Q: The target is a bacterial MoaD family protein.

Target sequence: MPTVRIPTPLRKLTDGQSEVAVEGDDLRTVVGNLDAAHPGLGDRLLDENGQLRRFVNVFVRDEDVRFQDGLDTRVEERDTVSIVPAVAGGA

Starting minibinder sequence: SKLRELQKLGYKLLRKVAKKYGLSLEDVLDVAFIAGEKIEENEKKGKSFEDVLAEVIEALRNGGYERLAKNMHKVAREVAEIIEELNQ

The structures and binding effects here are model predictions, so experiments might show something different.

What does the binder mutation E37Y do?

A: Its predicted effect is negative. Glu37, on the binder's second helix, forms a salt bridge with target Arg44. Tyrosine lies against target Arg44 and Arg53 but has no charge to pair with them, which probably explains the loss. The starting design stays.

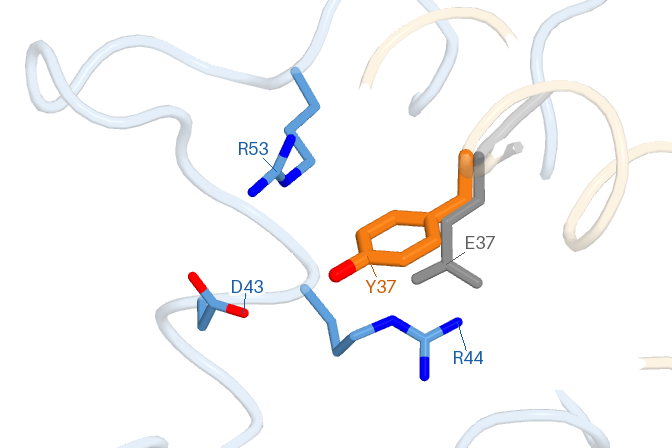
E37Y near target Asp43, Arg44 and Arg53, with the old side chain in gray, the new one in orange and target residues in blue. Here and below, any dashes link polar atoms that lie close in one sampled model; the text follows the consensus of the predictions, so the two can differ.

Q: What about Y65L, in a binder loop?

A: It ranks about level with the start. Tyrosine and leucine both only graze target Thr8 and Pro9, so the ring seems to add little there. Elsewhere, binder Asn62 gains a backbone hydrogen bond to target Lys12, while binder Phe33 loses touch with target Val84. The mutation is not kept.

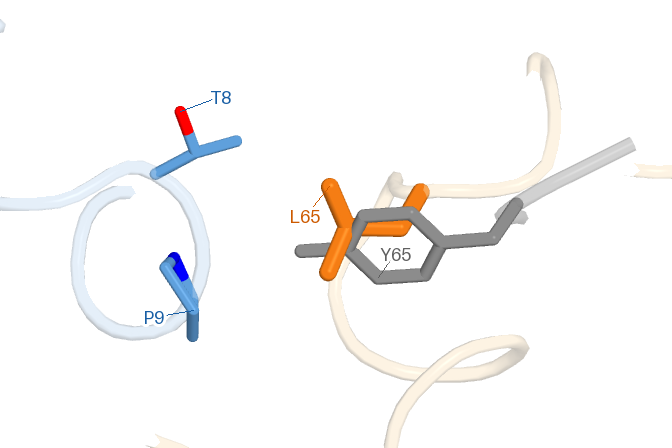
Y65L beside target Thr8 and Pro9.

Q: How does L3E, on the first helix, fare?

A: This design is predicted to bind better. Leucine rests against target Arg66, Phe67 and Ala88; glutamate keeps only Phe67, and binder Tyr11 gains a hydrogen bond to target Asn57. An acid may suit the surroundings of the positively charged Arg66, although no salt bridge appears. L3E is now part of the best design so far.

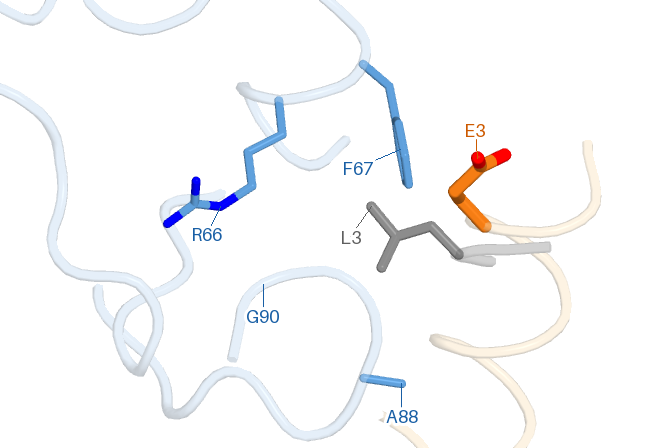
L3E with target Arg66, Phe67, Ala88 and Gly90.

Q: And adding L6V, F33I and E40D?

A: That scores far below the L3E design. Beforehand, binder Phe33 on the second helix sits among target Pro7, Pro9, Leu10, Phe55, Val56, Val84 and Pro85. Binder Glu40 meets target Phe55, and binder Leu6 skims target Ala88. The variant cannot be placed reliably, so its contacts are unknown. Taking a ring out of that hydrophobic patch is a plausible cause, but it is not isolated.

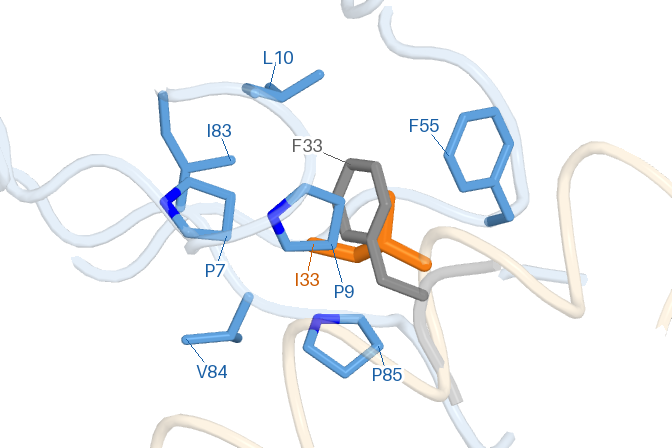
F33I overlaid on the earlier design's pose, among target residues including Pro7, Pro9, Leu10, Phe55 and Pro85.

Q: What happens with G10A, F33W and L86K?

A: The predicted effect is strongly negative. Binder Trp33 reaches further, to target Leu45 and Ile83, and binder Ala10 settles against target Val87. On the fourth helix, however, Lys86 gives up leucine's contacts with target Val87 and Ala88. The binder shifts, gaining salt bridges to target Arg53 and Glu48 but losing its first helix's polar links to target Glu63, Asp64 and Asn57. Those losses may outweigh the gains, and none of the three is kept.

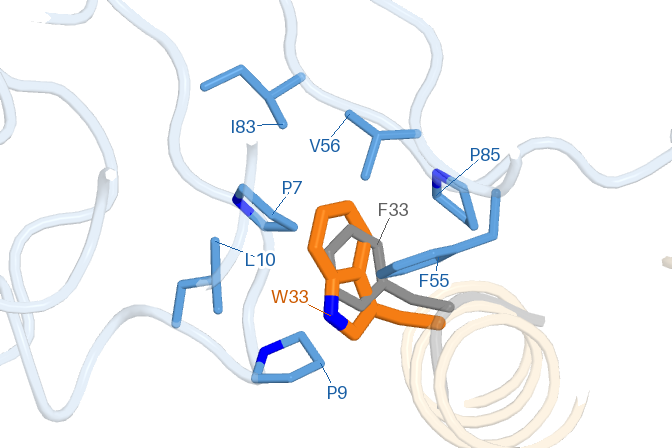
F33W among target Pro7, Pro9, Leu10, Phe55, Val56, Ile83 and Pro85.

Q: How about V17I with F33W?

A: The pair ranks worse than the best design so far. Position 17, on the binder's first helix, has no lasting target contact with either side chain. Tryptophan adds target Ile83, but binder Ile34, Leu86 and Asn87 lose their respective links to target Pro9, Ala88 and Gly89. These scattered losses could account for the drop.

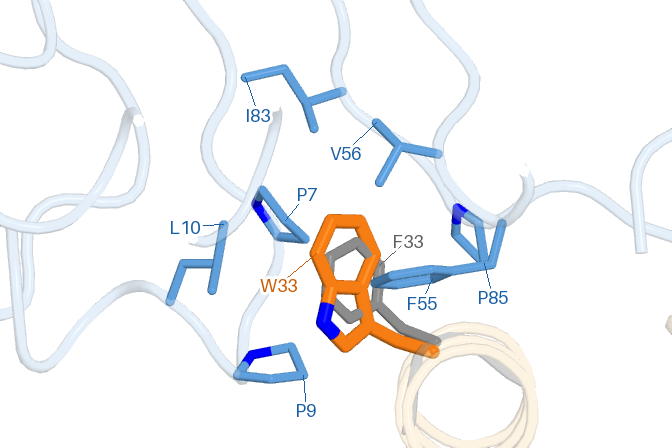
F33W with nearby target residues, including Pro9, Phe55 and Ile83.

Q: And F33W with A69R?

A: This design scores above the best so far, and both mutations carry forward. Binder Trp33 retains phenylalanine's contacts and adds target Leu45 and Ile83, with no losses elsewhere. Binder loop position 69 stays clear of steady target contact before and after. The larger ring may fill the hydrophobic patch more fully, but F33W also appears in two poorer designs, so the accompanying mutations seem to matter and neither change earns sole credit.

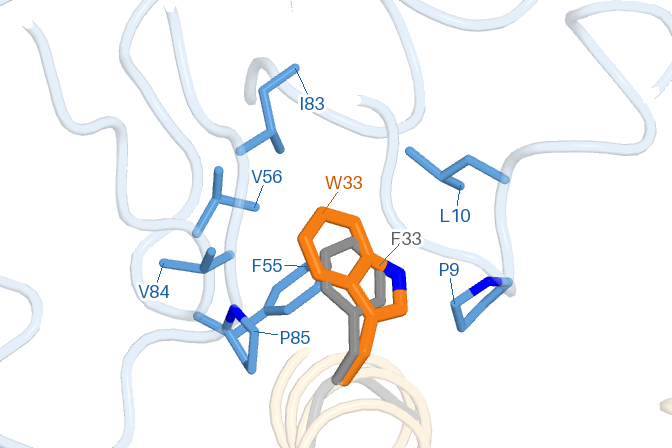
F33W against target Pro9, Leu10, Phe55, Val56, Ile83, Val84 and Pro85.

Q: What comes of V17I, A35V and E84K?

A: Together they are predicted to bind better, and all three join the best design so far. They lie on the binder's first, second and fourth helices, and none holds a stable contact with the target in either form. Binder Trp33 even loses target Leu45. The contacts do not explain this gain.

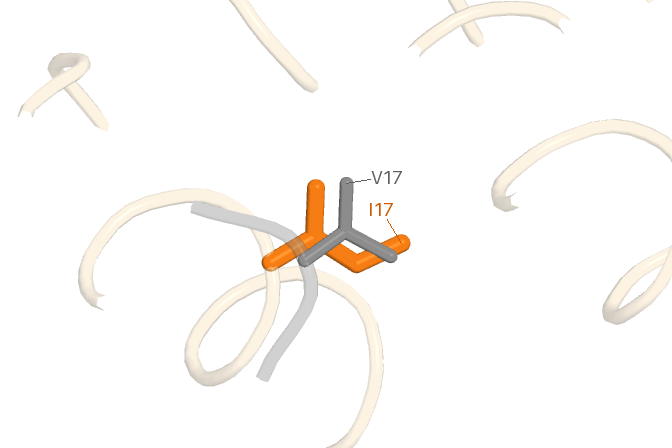
V17I, with no target residue near enough to be drawn.

Q: Where do L14N, E26S and A32L leave the design?

A: It ranks far worse. On the binder's first helix, Leu14 covers target Val87, which asparagine hardly reaches. On the second, Ser26 loses glutamate's hydrogen bond to target Thr8 and its salt bridge with target Arg11. Binder Leu32 keeps alanine's contact with target Pro85 and adds Val87, but binder Gln7 and Tyr11 each lose interactions. Both lost hydrophobic cover and lost charge pairing may contribute.

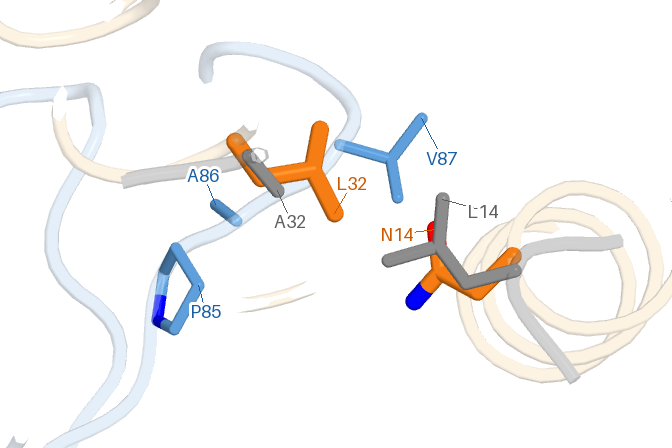
A32L and L14N around target Pro85, Ala86 and Val87.

Q: What is the effect of R4A, L6F and L86E?

A: The predicted effect is large and negative. Binder Arg4, on the first helix, pairs with target Glu63 and leans on Phe67; alanine does neither. Binder Phe6 finds no steady partner. Binder Glu86 adds contact with target Val87 and a hydrogen bond to the Ala88 backbone, yet the binder moves and its Gln7 lets go of target Asp64 and Phe67. A loosened first helix is a likely cost.

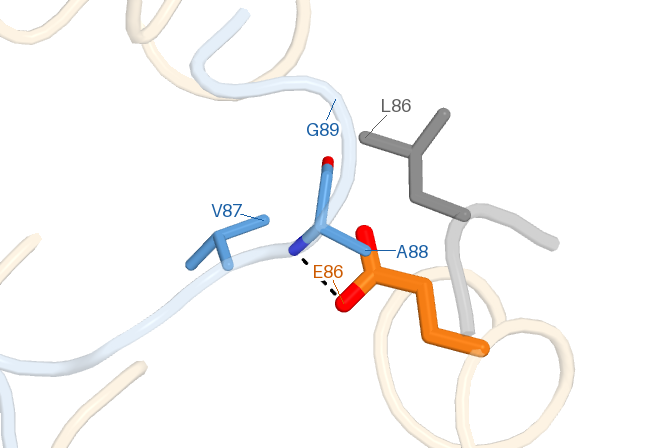
L86E next to target Val87, Ala88 and Gly89.

Q: How do Q7F, E37Q and L86I compare?

A: They score far below the best design so far. Binder Phe7 meets target Asn57 and Phe59 in place of Asp64 and Phe67, giving up glutamine's hydrogen bond. It may crowd binder Tyr11, which loses those same Asn57 and Phe59 partners. Binder Gln37 still touches target Phe55 but lacks the Arg44 salt bridge, while binder Ile86 preserves contact with target Ala88. The missing polar bonds look like the main problem.

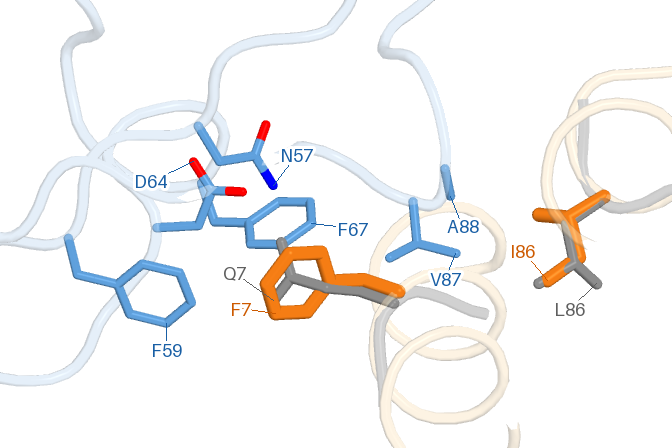
Q7F and L86I with target Asn57, Phe59, Asp64, Phe67, Val87 and Ala88.

Q: What about E37D with N87L?

A: This design is predicted to bind worse. The shorter binder Asp37 keeps the salt bridge to target Arg44 but no longer reaches Phe55. At the end of the binder's fourth helix, Leu87 touches target Phe55, Ala86, Ala88 and Gly89, but cannot make asparagine's hydrogen bonds to the Val87 and Gly89 backbone. Several neighboring contacts also rearrange, and the added packing apparently fails to compensate.

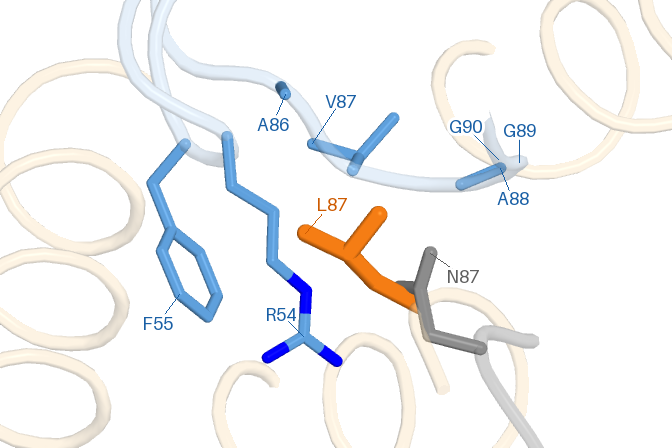
N87L near target Arg54, Phe55 and the stretch from Ala86 to Gly90.

Q: And E43P, Y65F and L86K?

A: The combination ranks far worse. In the binder's loops, Pro43 loses glutamate's faint contact with target Arg54, and Phe65 sits more firmly on target Thr8. Binder Lys86 touches target Val87 as well as Ala88, but binder Asn87 loses both hydrogen bonds to the target backbone, and binder Ile83 leaves target Val87. The disturbed fourth helix may be responsible, or proline may strain its loop.

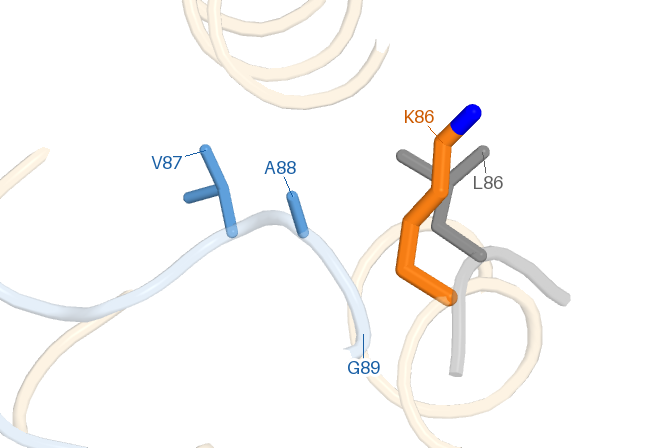
L86K alongside target Val87, Ala88 and Gly89.

Q: What do R4A, E37D and I83L do together?

A: Predicted binding is much worse. Binder Ala4 still touches target Phe67, but the Glu63 salt bridge is gone, and binder Gln7 turns from target Asp64 to the backbone of Val87 and Ala88. Binder Asp37 holds target Arg44 and drops Phe55, which binder Leu83 picks up. As in the other R4A design, the bonds to target Glu63 and Asp64 vanish together, suggesting that arginine helps position the first helix.

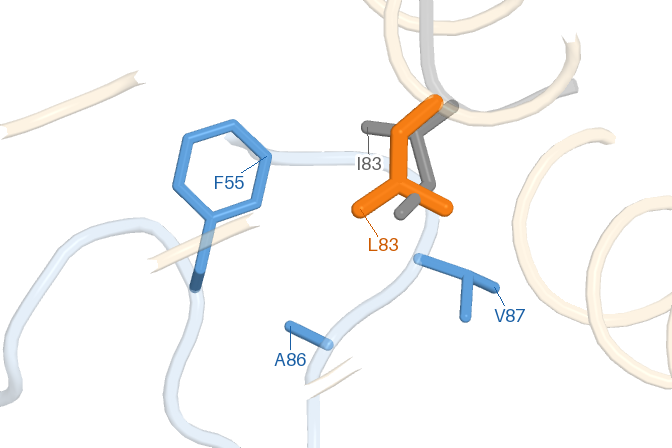
I83L with target Phe55, Ala86 and Val87.

Q: How does R4E with E58D turn out?

A: It scores far below the best design so far. Binder Glu4 remains against target Phe67, but replaces the salt bridge to Glu63 with a like charge. Binder Gln7 gains a hydrogen bond to target Arg66 while losing its packing against Asp64 and Phe67. Position 58, on the binder's third helix, has no persistent target contact either way, so the charge reversal is the likelier cause.

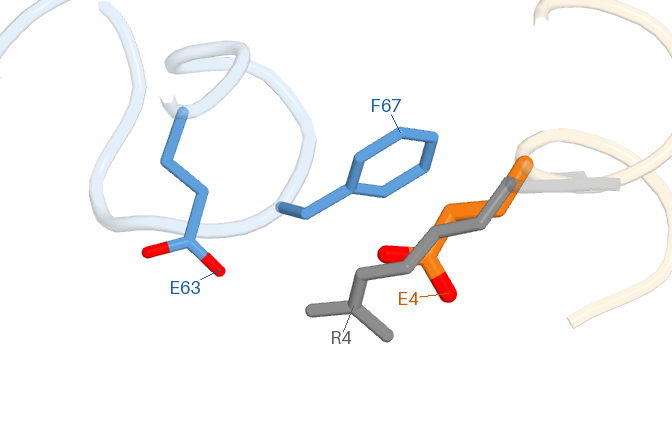
R4E beside target Glu63 and Phe67.

Q: What about E3K, Y65L and L86M?

A: Their predicted effect is negative. Binder Lys3 keeps target Phe67 and adds a hydrogen bond to the Ala91 backbone. Binder Leu65 loses tyrosine's light touch on the target, and binder Met86 stays on target Ala88. Meanwhile, binder Asn87 loses its hydrogen bond to target Val87. That loss, or a positive charge near target Arg66, could be the reason.

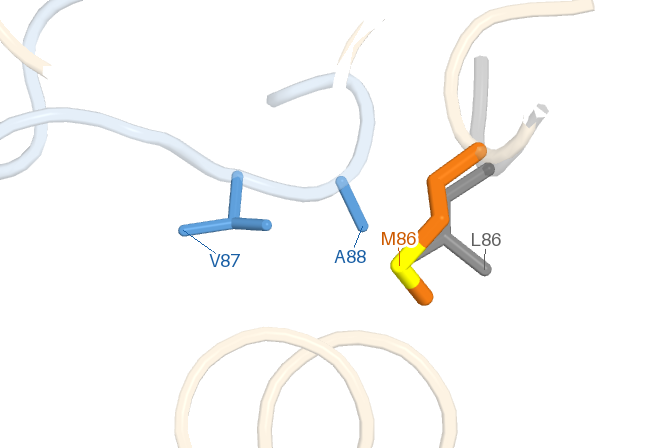
L86M against target Val87 and Ala88.

Q: And R4E with W33F?

A: This design ranks far worse. Binder Glu4 again lacks the bridge to target Glu63, and binder Gln7 leaves target Asp64. The smaller binder Phe33 loses target Phe55, Ile83 and Val84. Both mutations may hurt, but the other R4E design also falls sharply with tryptophan in place, so the ring's share is unclear.

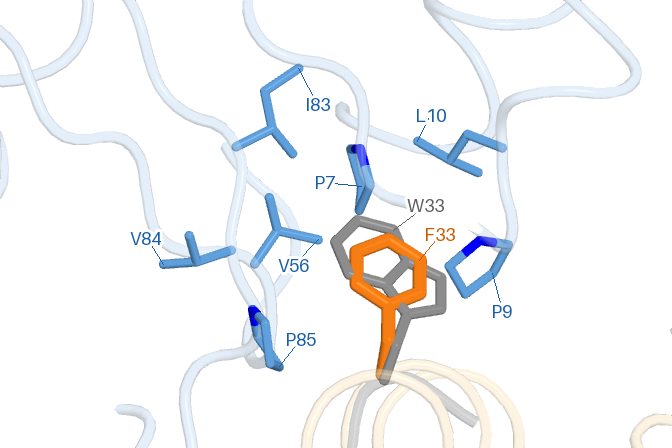
W33F among target Pro7, Pro9, Leu10, Val56, Ile83, Val84 and Pro85.

Q: What happens with E37A and L86I?

A: The pair is predicted to bind worse. Binder Ala37 retains target Phe55 but loses the Arg44 salt bridge, while binder Ile86 keeps target Ala88 and adds Val87. The lost charge pair is the likelier explanation, in line with E37Y.

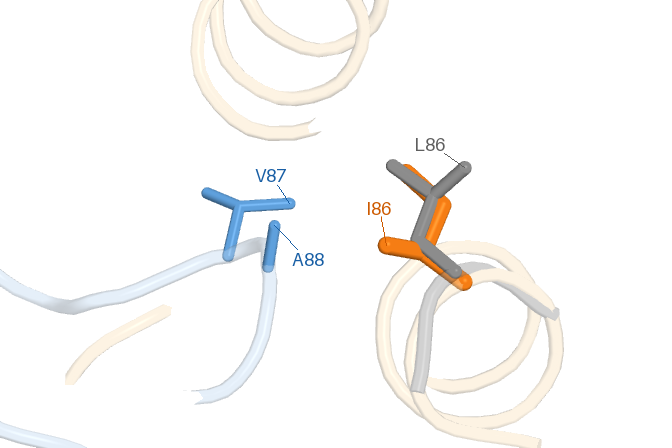
L86I next to target Val87 and Ala88.

Q: Which design is best overall?

A: The one carrying L3E, V17I, F33W, A35V, A69R and E84K. It ranks far better than the start, and its interface is predicted with confidence.

Final sequence: SKERELQKLGYKLLRKIAKKYGLSLEDVLDVAWIVGEKIEENEKKGKSFEDVLAEVIEALRNGGYERLRKNMHKVAREVAEIIKELNQ

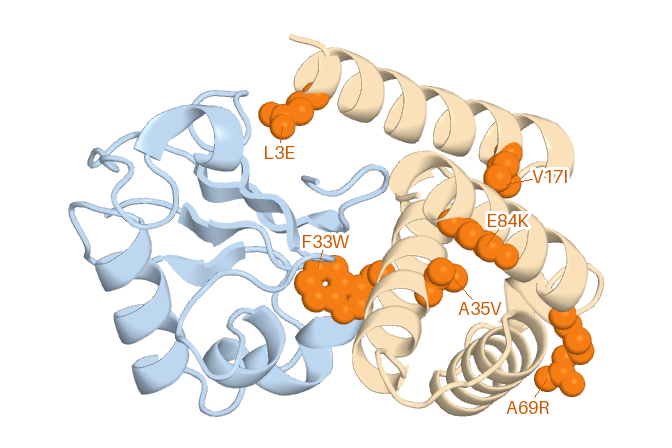
The whole final complex, with the target in pale blue, the binder in pale orange and side chains that differ from the start as orange spheres.

Q: So what does this target want from a binder?

A: The predictions favor a large aromatic at binder position 33, tryptophan in the best design, filling the hydrophobic patch around target Pro9, Leu10, Phe55 and Pro85. Along the same helix, they favor glutamates at 37 and 26 to pair with target Arg44 and Arg11.

On the binder's first helix, they favor Glu3 over leucine, Arg4 opposite target Glu63, and hydrogen bonds from Gln7 and Tyr11 to target Asp64 and Asn57. Hydrophobic binder Leu14, Ile83 and Leu86 cover target Val87 and Ala88, while the amide of binder Asn87 bonds to the nearby target backbone.

The changes to avoid appear to be removing or reversing those paired charges, shrinking position 33, putting a charge at 86, and trading the amides at 7 or 87 for hydrophobic groups. Most of these preferences are inferred from combined mutations; those at binder positions 3 and 37 have the most direct support. Across these predictions, extra packing seldom makes up for a lost salt bridge or hydrogen bond.